# Mutating a minibinder against a DUF4164 family protein

The target is a DUF4164 family protein from Paracoccaceae.

Target sequence: MSQITELEDQITGALDRLRAALDARAAQAAAQSDGPDPKERIAALEGEKAELENELERLQAKRDKDVAALDDLIAQLKPLIQEVGDA

Starting binder sequence: SNEELVAQVINIASKVVATLETAPYLIDALNAGDPDVTDDDTDAYIEIALSELAIARNQLKTIKKTSSKQLKKPIKKILKIIKEAEKALSN

Folding the sequences together gives this model.
Amino acid sequence: MSQITELEDQITGALDRLRAALDARAAQAAAQSDGPDPKERIAALEGEKAELENELERLQAKRDKDVAALDDLIAQLKPLIQEVGDA
Amino acid sequence: SNEELVAQVINIASKVVATLETAPYLIDALNAGDPDVTDDDTDAYIEIALSELAIARNQLKTIKKTSSKQLKKPIKKILKIIKEAEKALSN
């Protein structure tokens, strides 16, 4: 049933991923012999860095909106706290 | 007993999954340019993986000899995949 059949499927999937990874290694080795010098690898890493910086900016903007929403909720609650305290 | 043989097959197959999943992880890191992963590290792991697969293959062959027909069938499938994995890692 069950556990051995799941392991068969997992092993089959792992073999497929292994073949893909080995093929990618061989292709990259071939490309490197024709290949990008260290300057091109630096440029690719700088591009990835810029993408991550853009995602950080998006997350910060989301955080700023959440803070503004919390500040607005606090402002709505202040009159209620003052009414309880004056009563 | 049959339950003991099933448990042994599950244990061996789980180790095969772990072995086959580790090599793609290391190769993907190498391809991404991770400075902590070298071609020598990857080749060393491939040798370890080949050794572990050979042990699993021999263990499963032994279990297959005394297993029920219902258990022989999945063991044969797993053995075929192990042999294919050994071939892929050797080239």
């Amino acid at each position: 049933m069950s556990q051995i059949t799941e392991l068969e499927d997992q092993i089959t999937g792992a073999l497929d991923r292994l073949r893909a990874a080995l093929d990618a290694r061989a292709a990259q080795a071939a490309a490197q012999s024709d290949g990008p010098d260290p300057k091109e690898r630096i440029a690719a890493l700088e591009g990835e860095k810029a993408e991550l910086e853009n995602e950080l900016e998006r997350l910060q903007a989301k955080r700023d909106k959440d803070v503004a929403a919390l500040d607005d909720l606090i402002a709505q609650l202040k009159p209620l706290i003052q009414e309880v305290g004056d009563a | 007993s049959n339950e003991e043989l099933v448990a042994q097959v599950i244990n061996i197959a789980s180790k095969v999954v772990a072995t086959l999943e580790t090599a793609p992880y290391l190769i993907d890191a190498l391809n991404a340019g991770d400075p902590d992963v070298t071609d020598d590290d990857t080749d060393a792991y491939i040798e370890i993986a080949l050794s572990e697969l050979a042990i699993a293959r021999n263990q499963l062959k032994t279990i297959k000899k005394t297993s029920s027909k219902q258990l022989k069938k999945p063991i044969k499938k797993i053995l075929k995949i192990i042999k294919e994995a050994e071939k892929a890692l050797s080239n």

All structures and outcomes here are computed predictions, not laboratory measurements.

## 1. Pro74Glu

The starting binder is the first baseline. Its Pro74, in helix 3, rests against target Ile4. Pro74Glu leaves it a stronger binder in the prediction, and this mutant becomes the baseline.

Glutamate keeps the contact with target Ile4 and reaches Met1, although it lies near the like-charged target Glu8, and binder Ile78 loses touch with target Ile11. Proline lacks a backbone amide hydrogen and often strains a helix, so the gain may come from replacing it with a longer, helix-friendly residue.

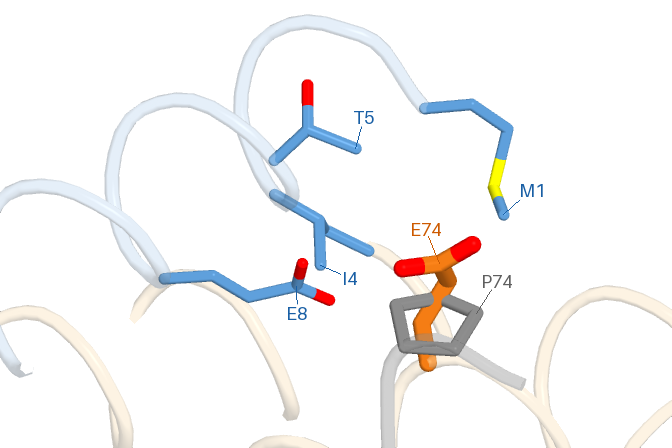
Pro74Glu beside target Met1, Ile4, Thr5 and Glu8, with the old side chain in gray, the new one in orange and target residues in blue. Here and below, any dashes link polar atoms that lie close in one sampled model; the discussion ignores those that don't recur across predictions.

## 2. Lys77Asn

One turn along helix 3, binder Lys77 lies against target Glu8. The verdict on Lys77Asn is unchanged predicted binding, so lysine stays.

The shorter asparagine hardly reaches target Glu8, while binder Glu74 is no longer close to that negative charge. Lost packing and eased repulsion may offset each other.

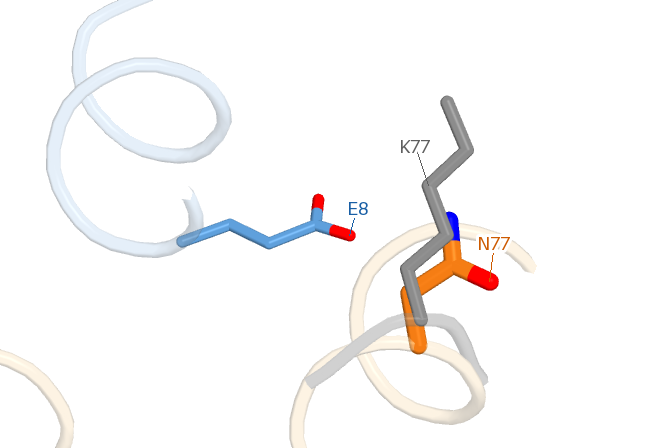
Lys77Asn beside target Glu8.

## 3. Ala85Val

Binder Ala85, in helix 3, only grazes target Leu15. Following Ala85Val, the target is expected to be bound less well than by the baseline, and alanine is retained.

The mutant cannot be placed reliably on the target, so there are no contacts to explain the loss. Valine is bulkier and less suited to helices than alanine, and either property could matter.

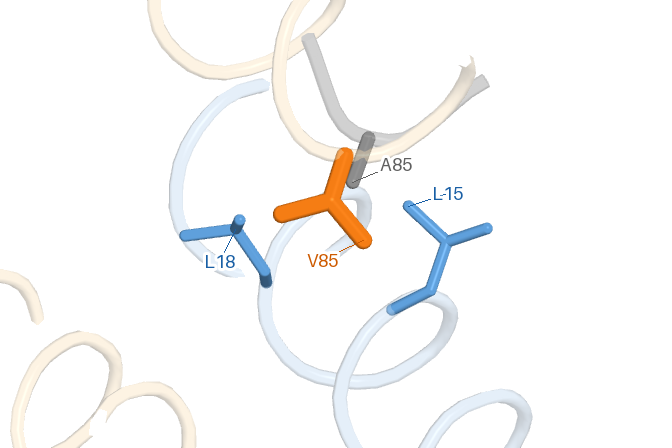
Ala85Val with target Leu15 and Leu18.

## 4. Leu30Trp

Binder Leu30, late in helix 1, leans on target Arg25. Leu30Trp brings no appreciable change in computed binding and is set aside.

Tryptophan touches target Arg25 and Gln28. Binder Asn31 also comes against that arginine, and binder Thr42 exchanges its packing there for a hydrogen bond. The large ring appears to rearrange this patch without improving it.

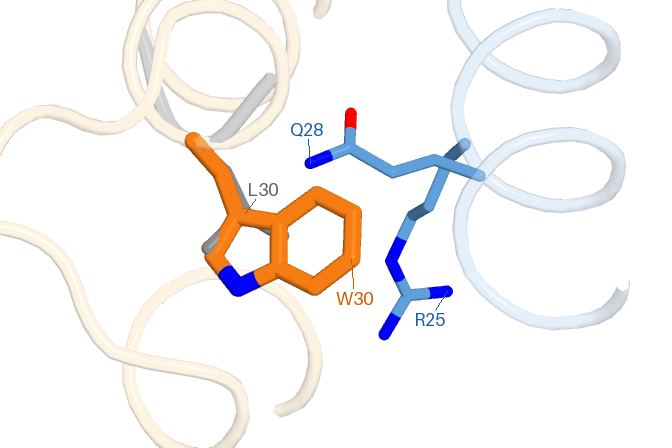
Leu30Trp with target Arg25 and Gln28.

## 5. Asp28Asn

Binder Asp28, in helix 1, makes only glancing contact with target Ala21. Asp28Asn leaves the design an equally good binder as modelled, and the baseline stands.

Asparagine is just as marginal a neighbor. The mutation removes a charge while preserving shape, which suggests that this charge contributes little.

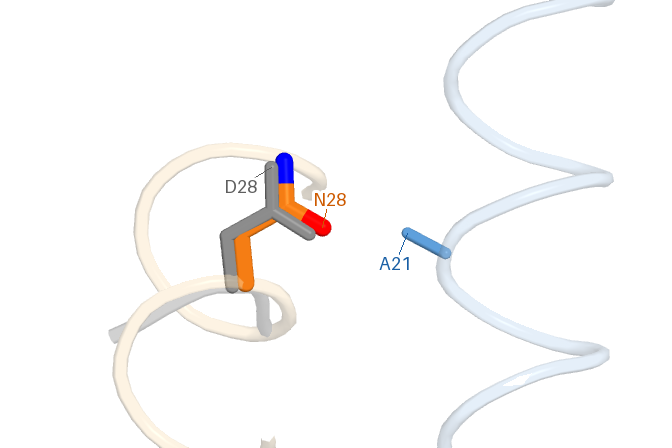
Asp28Asn near target Ala21, with the old binder superimposed on the new pose.

## 6. Ser14Val

Binder Ser14, in helix 1, just brushes target Leu7. The predicted verdict on Ser14Val is essentially unchanged binding, so serine remains.

Valine meets target Leu7 and also Leu70, much farther along the target chain. A nonpolar side chain suits these leucines, but the contacts may be too peripheral to matter.

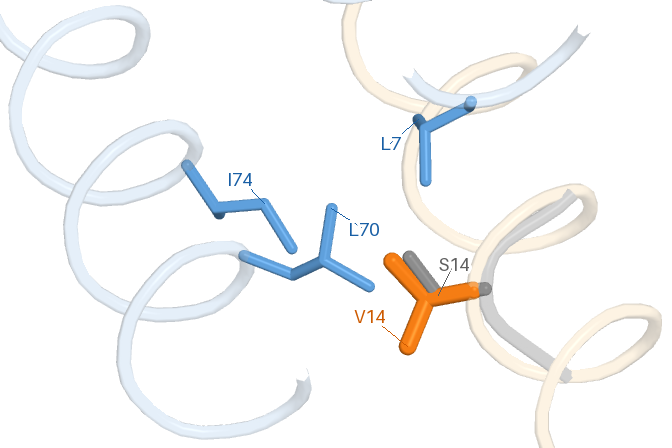
Ser14Val with target Leu7, Leu70 and Ile74, the old binder overlaid on the new pose.

## 7. Val9Ala

Binder Val9, early in helix 1, sits against target Ile4. Following Val9Ala, the target is predicted to be bound about as well as before, and the baseline keeps valine.

Alanine nearly loses that contact, but binder Ile78 now reaches target Ile4, and binder Glu74 settles against target Glu8. Helix 3 may be making up for what helix 1 gives away.

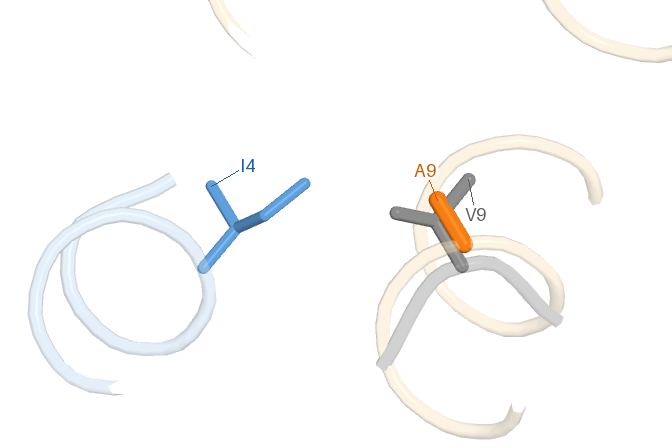
Val9Ala beside target Ile4.

## 8. Thr42Val

Binder Thr42, in helix 2, touches target Arg25. For Thr42Val, the computed change in binding is an increase, and the mutation joins Pro74Glu in the baseline.

Valine touches the same arginine, so the contacts alone do not explain the gain. The two side chains have similar shapes, with a methyl replacing a hydroxyl. That methyl may better suit the hydrocarbon stretch of arginine, and it avoids the cost of stripping water from a polar group.

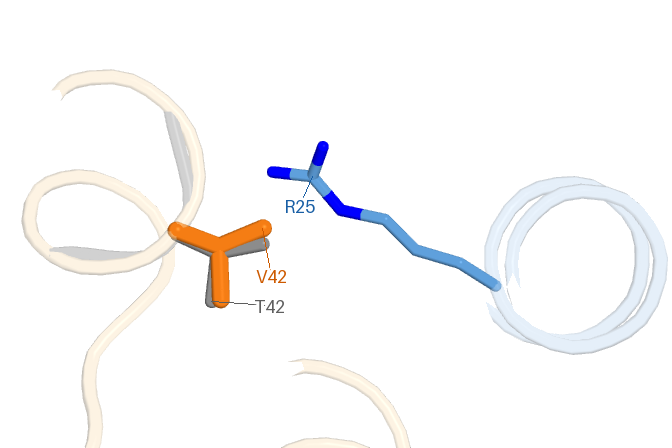
Thr42Val beside target Arg25.

## 9. Asp39Glu

Binder Asp39, also in helix 2, holds target Arg25 through a salt bridge and a backbone hydrogen bond. Asp39Glu leaves predicted binding about where it was and is not carried forward.

Glutamate preserves the salt bridge, but the backbone bond disappears, as does the contact between binder Leu30 and the arginine. The negative charge probably matters more than its exact reach.

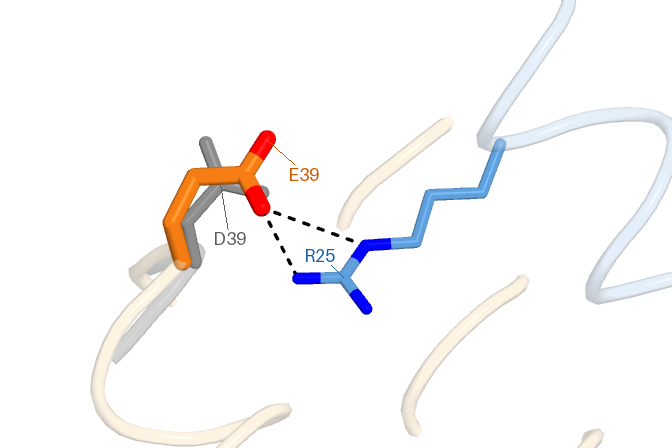
Asp39Glu with target Arg25.

## 10. Asn31Ser

Binder Asn31, near the end of helix 1, makes a backbone hydrogen bond to target Gln28. The verdict on Asn31Ser is no real difference in modelled binding, so asparagine stays.

Serine also hydrogen-bonds to target Gln28, while binder Leu30 parts from target Arg25. Another small polar residue seems able to do much the same job.

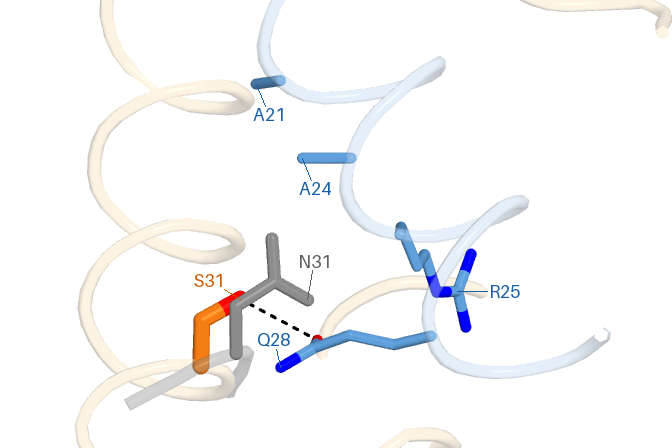
Asn31Ser among target Ala21, Ala24, Arg25 and Gln28.

## 11. Pro24Ile

Binder Pro24 lies within helix 1, against target Arg17 and Leu18. Following Pro24Ile, the target is expected to be bound better than by the baseline. The mutation is carried forward with Pro74Glu and Thr42Val.

Isoleucine keeps those neighbors and adds target Ala14, which binder Leu20 now touches too. Farther along, binder Asn31 gains a hydrogen bond to the backbone of target Ala21 and a contact with target Ala24. The likely benefit combines more hydrophobic surface with a more regular helix, though this mutant cannot separate the two.

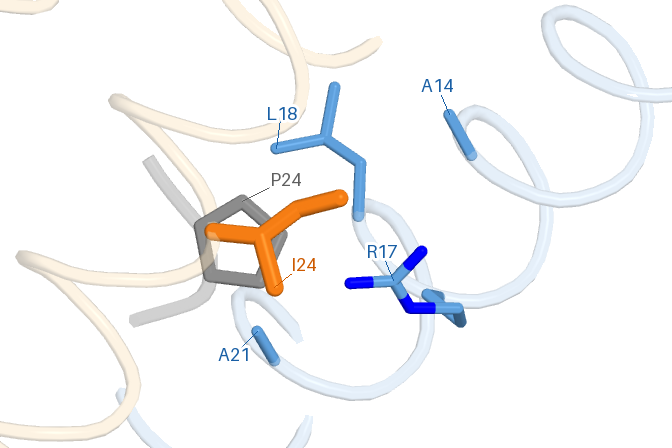
Pro24Ile with target Ala14, Arg17, Leu18 and Ala21.

## 12. Val17Glu

Binder Val17, midway along helix 1, contacts target Ile11. The predicted change in binding for Val17Glu is negligible, and valine is kept.

Glutamate lies against target Gln10 and Ile11, while binder Ile81 loses target Thr12. Its methylene groups may stand in for valine while the charged tip stays in water.

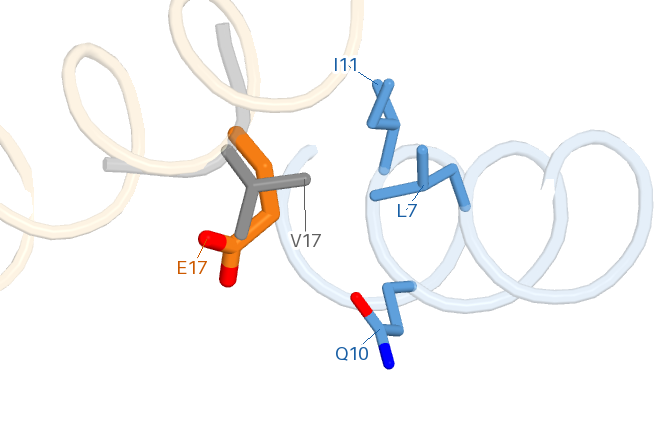
Val17Glu with target Leu7, Gln10 and Ile11.

## 13. Asn31Tyr

In the current baseline, binder Asn31 hydrogen-bonds to target Ala21 and Gln28 and nestles against Ala24 and Arg25. Asn31Tyr leaves the design a weaker binder in the prediction and is dropped.

Tyrosine touches target Ala24 and Gln28, but the hydrogen bonds and the Arg25 contact are gone. Together with the tolerated serine, this suggests a site for a compact hydrogen-bonding residue, where an aromatic ring fits poorly.

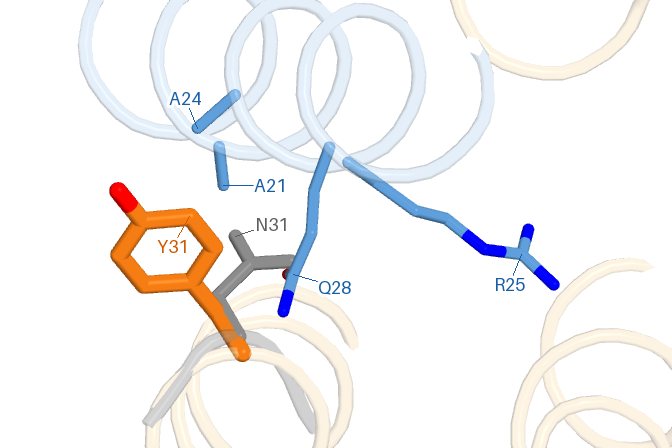
Asn31Tyr among target Ala21, Ala24, Arg25 and Gln28.

## 14. Ile81Trp

Binder Ile81, in helix 3, covers target Ile11, Thr12 and Leu15. The computed verdict on Ile81Trp is much the same binding, so the baseline holds.

Tryptophan keeps these partners and extends to target Glu8. Binder Lys77 loses that glutamate, while binder Ile78 gains target Ile11. There appears to be room for a large ring, but no net reward for it.

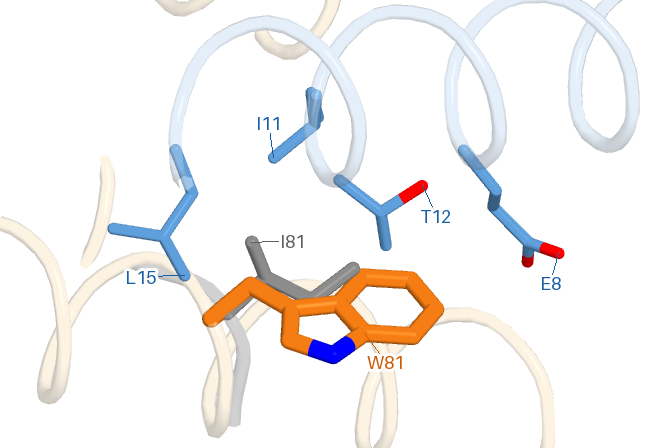
Ile81Trp with target Glu8, Ile11, Thr12 and Leu15.

## 15. Val6Ile

Binder Val6, near the start of helix 1, is only just within reach of target Met1 and Ile4. Following Val6Ile, predicted binding is on a par with the baseline, which keeps valine.

The extra carbon brings isoleucine against target Met1. That residue sits in a loop at the chain terminus and may be too mobile to offer much support.

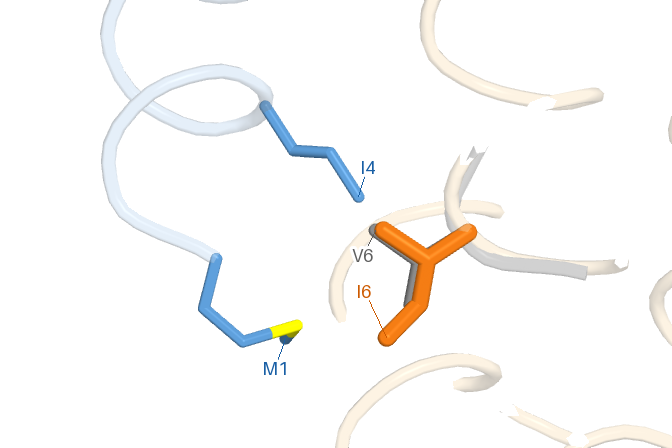
Val6Ile near target Met1 and Ile4.

## 16. Leu20Ile

Binder Leu20, in helix 1, rests on target Ala14. Leu20Ile produces no meaningful change in computed binding and is not adopted.

Isoleucine keeps target Ala14 and adds Leu18. The two isomers supply the same nonpolar bulk, and their branching seems unimportant here.

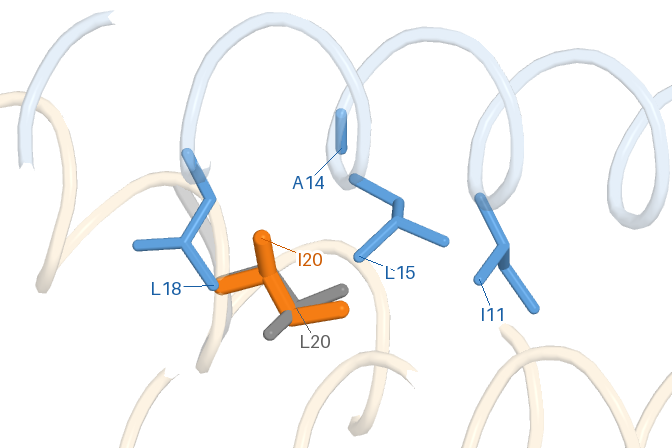
Leu20Ile with target Ile11, Ala14, Leu15 and Leu18.

## 17. Glu74Gln

Binder Glu74 now touches target Met1, Ile4 and Glu8, close to the negative charge of the last. Glu74Gln leaves the design an equally good binder by prediction, so glutamate remains.

Glutamine removes the like-charge pairing but packs only against target Ile4, and binder Gln70 loses target Met1. Since a neutral residue does as well, the earlier gain here probably owes more to replacing proline than to adding charge or reaching Met1.

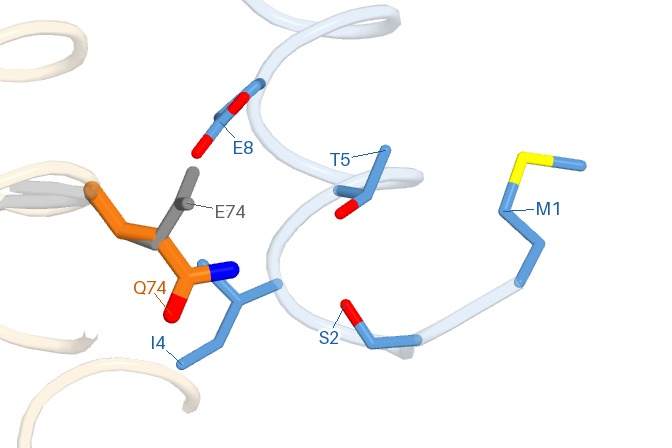
Glu74Gln with target Met1, Ser2, Ile4, Thr5 and Glu8.

## 18. Ile78Met

Binder Ile78, in helix 3, lies alongside target Glu8. The verdict on Ile78Met is unchanged binding in the model, and isoleucine stays.

Flexible methionine reaches target Ile4 as well as Glu8. However, binder Glu74 loses target Met1 and binder Ile81 loses target Thr12, so the gains and losses plausibly cancel.

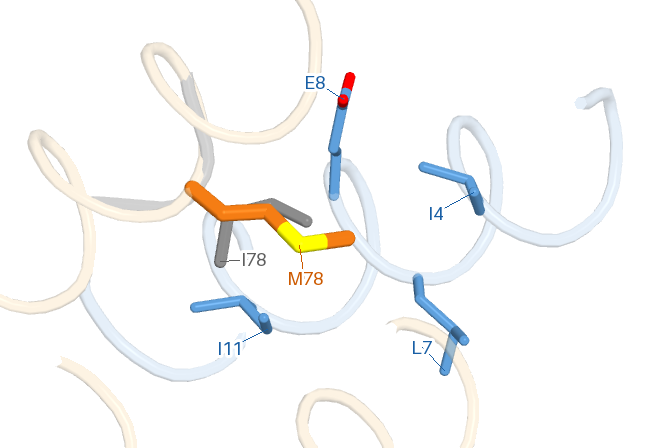
Ile78Met with target Ile4, Leu7, Glu8 and Ile11.

## 19. Ile27Phe

Binder Ile27, in helix 1, fits against target Ala21 and Leu22. For Ile27Phe, the predicted change in binding is a decrease, and the mutation is rejected.

Phenylalanine keeps those contacts and adds target Leu18, while binder Asp39 loses its backbone hydrogen bond to target Arg25. Asp39Glu loses that bond without penalty, so it is unlikely to be the whole explanation. The rigid ring may instead disturb how the helices sit together.

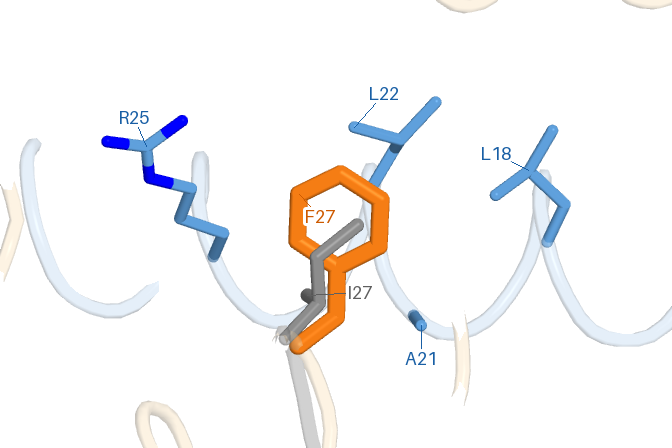
Ile27Phe with target Leu18, Ala21, Leu22 and Arg25.

## The final design

The best design is mutant 11, which carries Pro24Ile, Thr42Val and Pro74Glu. It is predicted to bind far better than the starting sequence, and its interface is modelled with confidence.

Final binder sequence: SNEELVAQVINIASKVVATLETAIYLIDALNAGDPDVTDDDVDAYIEIALSELAIARNQLKTIKKTSSKQLKKEIKKILKIIKEAEKALSN

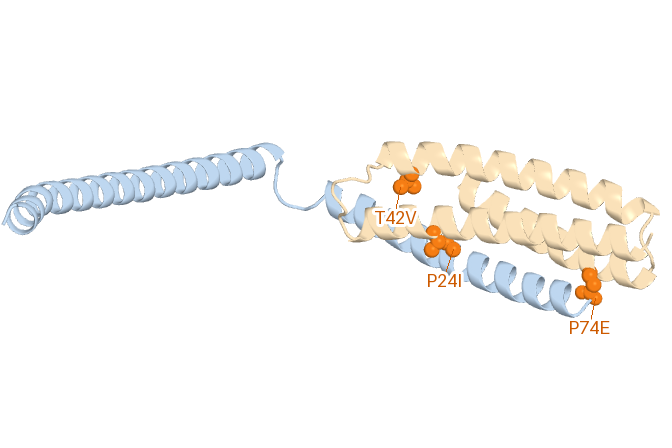
The final complex, with the target in pale blue, the binder in pale orange and the side chains that differ from the start as orange spheres.

## What this target wants from a binder

The predictions favor a hydrophobic stripe laid along the target's N-terminal helix. Binder Val9, Ile10, Ala13, Val16, Val17, Leu20, Ile24 and Ile27 track target Ile4, Leu7, Ile11, Ala14, Leu18, Ala21 and Leu22, with binder Ile81 and Leu89 adding cover from helix 3. Aliphatic side chains suit this stripe, notably isoleucine at positions 24 and 27, although position 17 accepts glutamate and 81 accepts tryptophan.

Around target Arg25, the favored arrangement combines acidic residues at binder positions 39 and 43 with nonpolar valine at 42. Binder Glu84 similarly pairs with target Arg19, though no mutant tests removing these charges. Binder position 31 suits a small hydrogen-bonding residue, and position 74 a helix-friendly one such as glutamate or glutamine.

The predictions argue against proline at binder positions 24 and 74, phenylalanine at 27, tyrosine at 31 and valine in place of Ala85. They also give no reason to enlarge the side chains at 6, 14, 30 or 81, where added contacts leave expected binding about the same.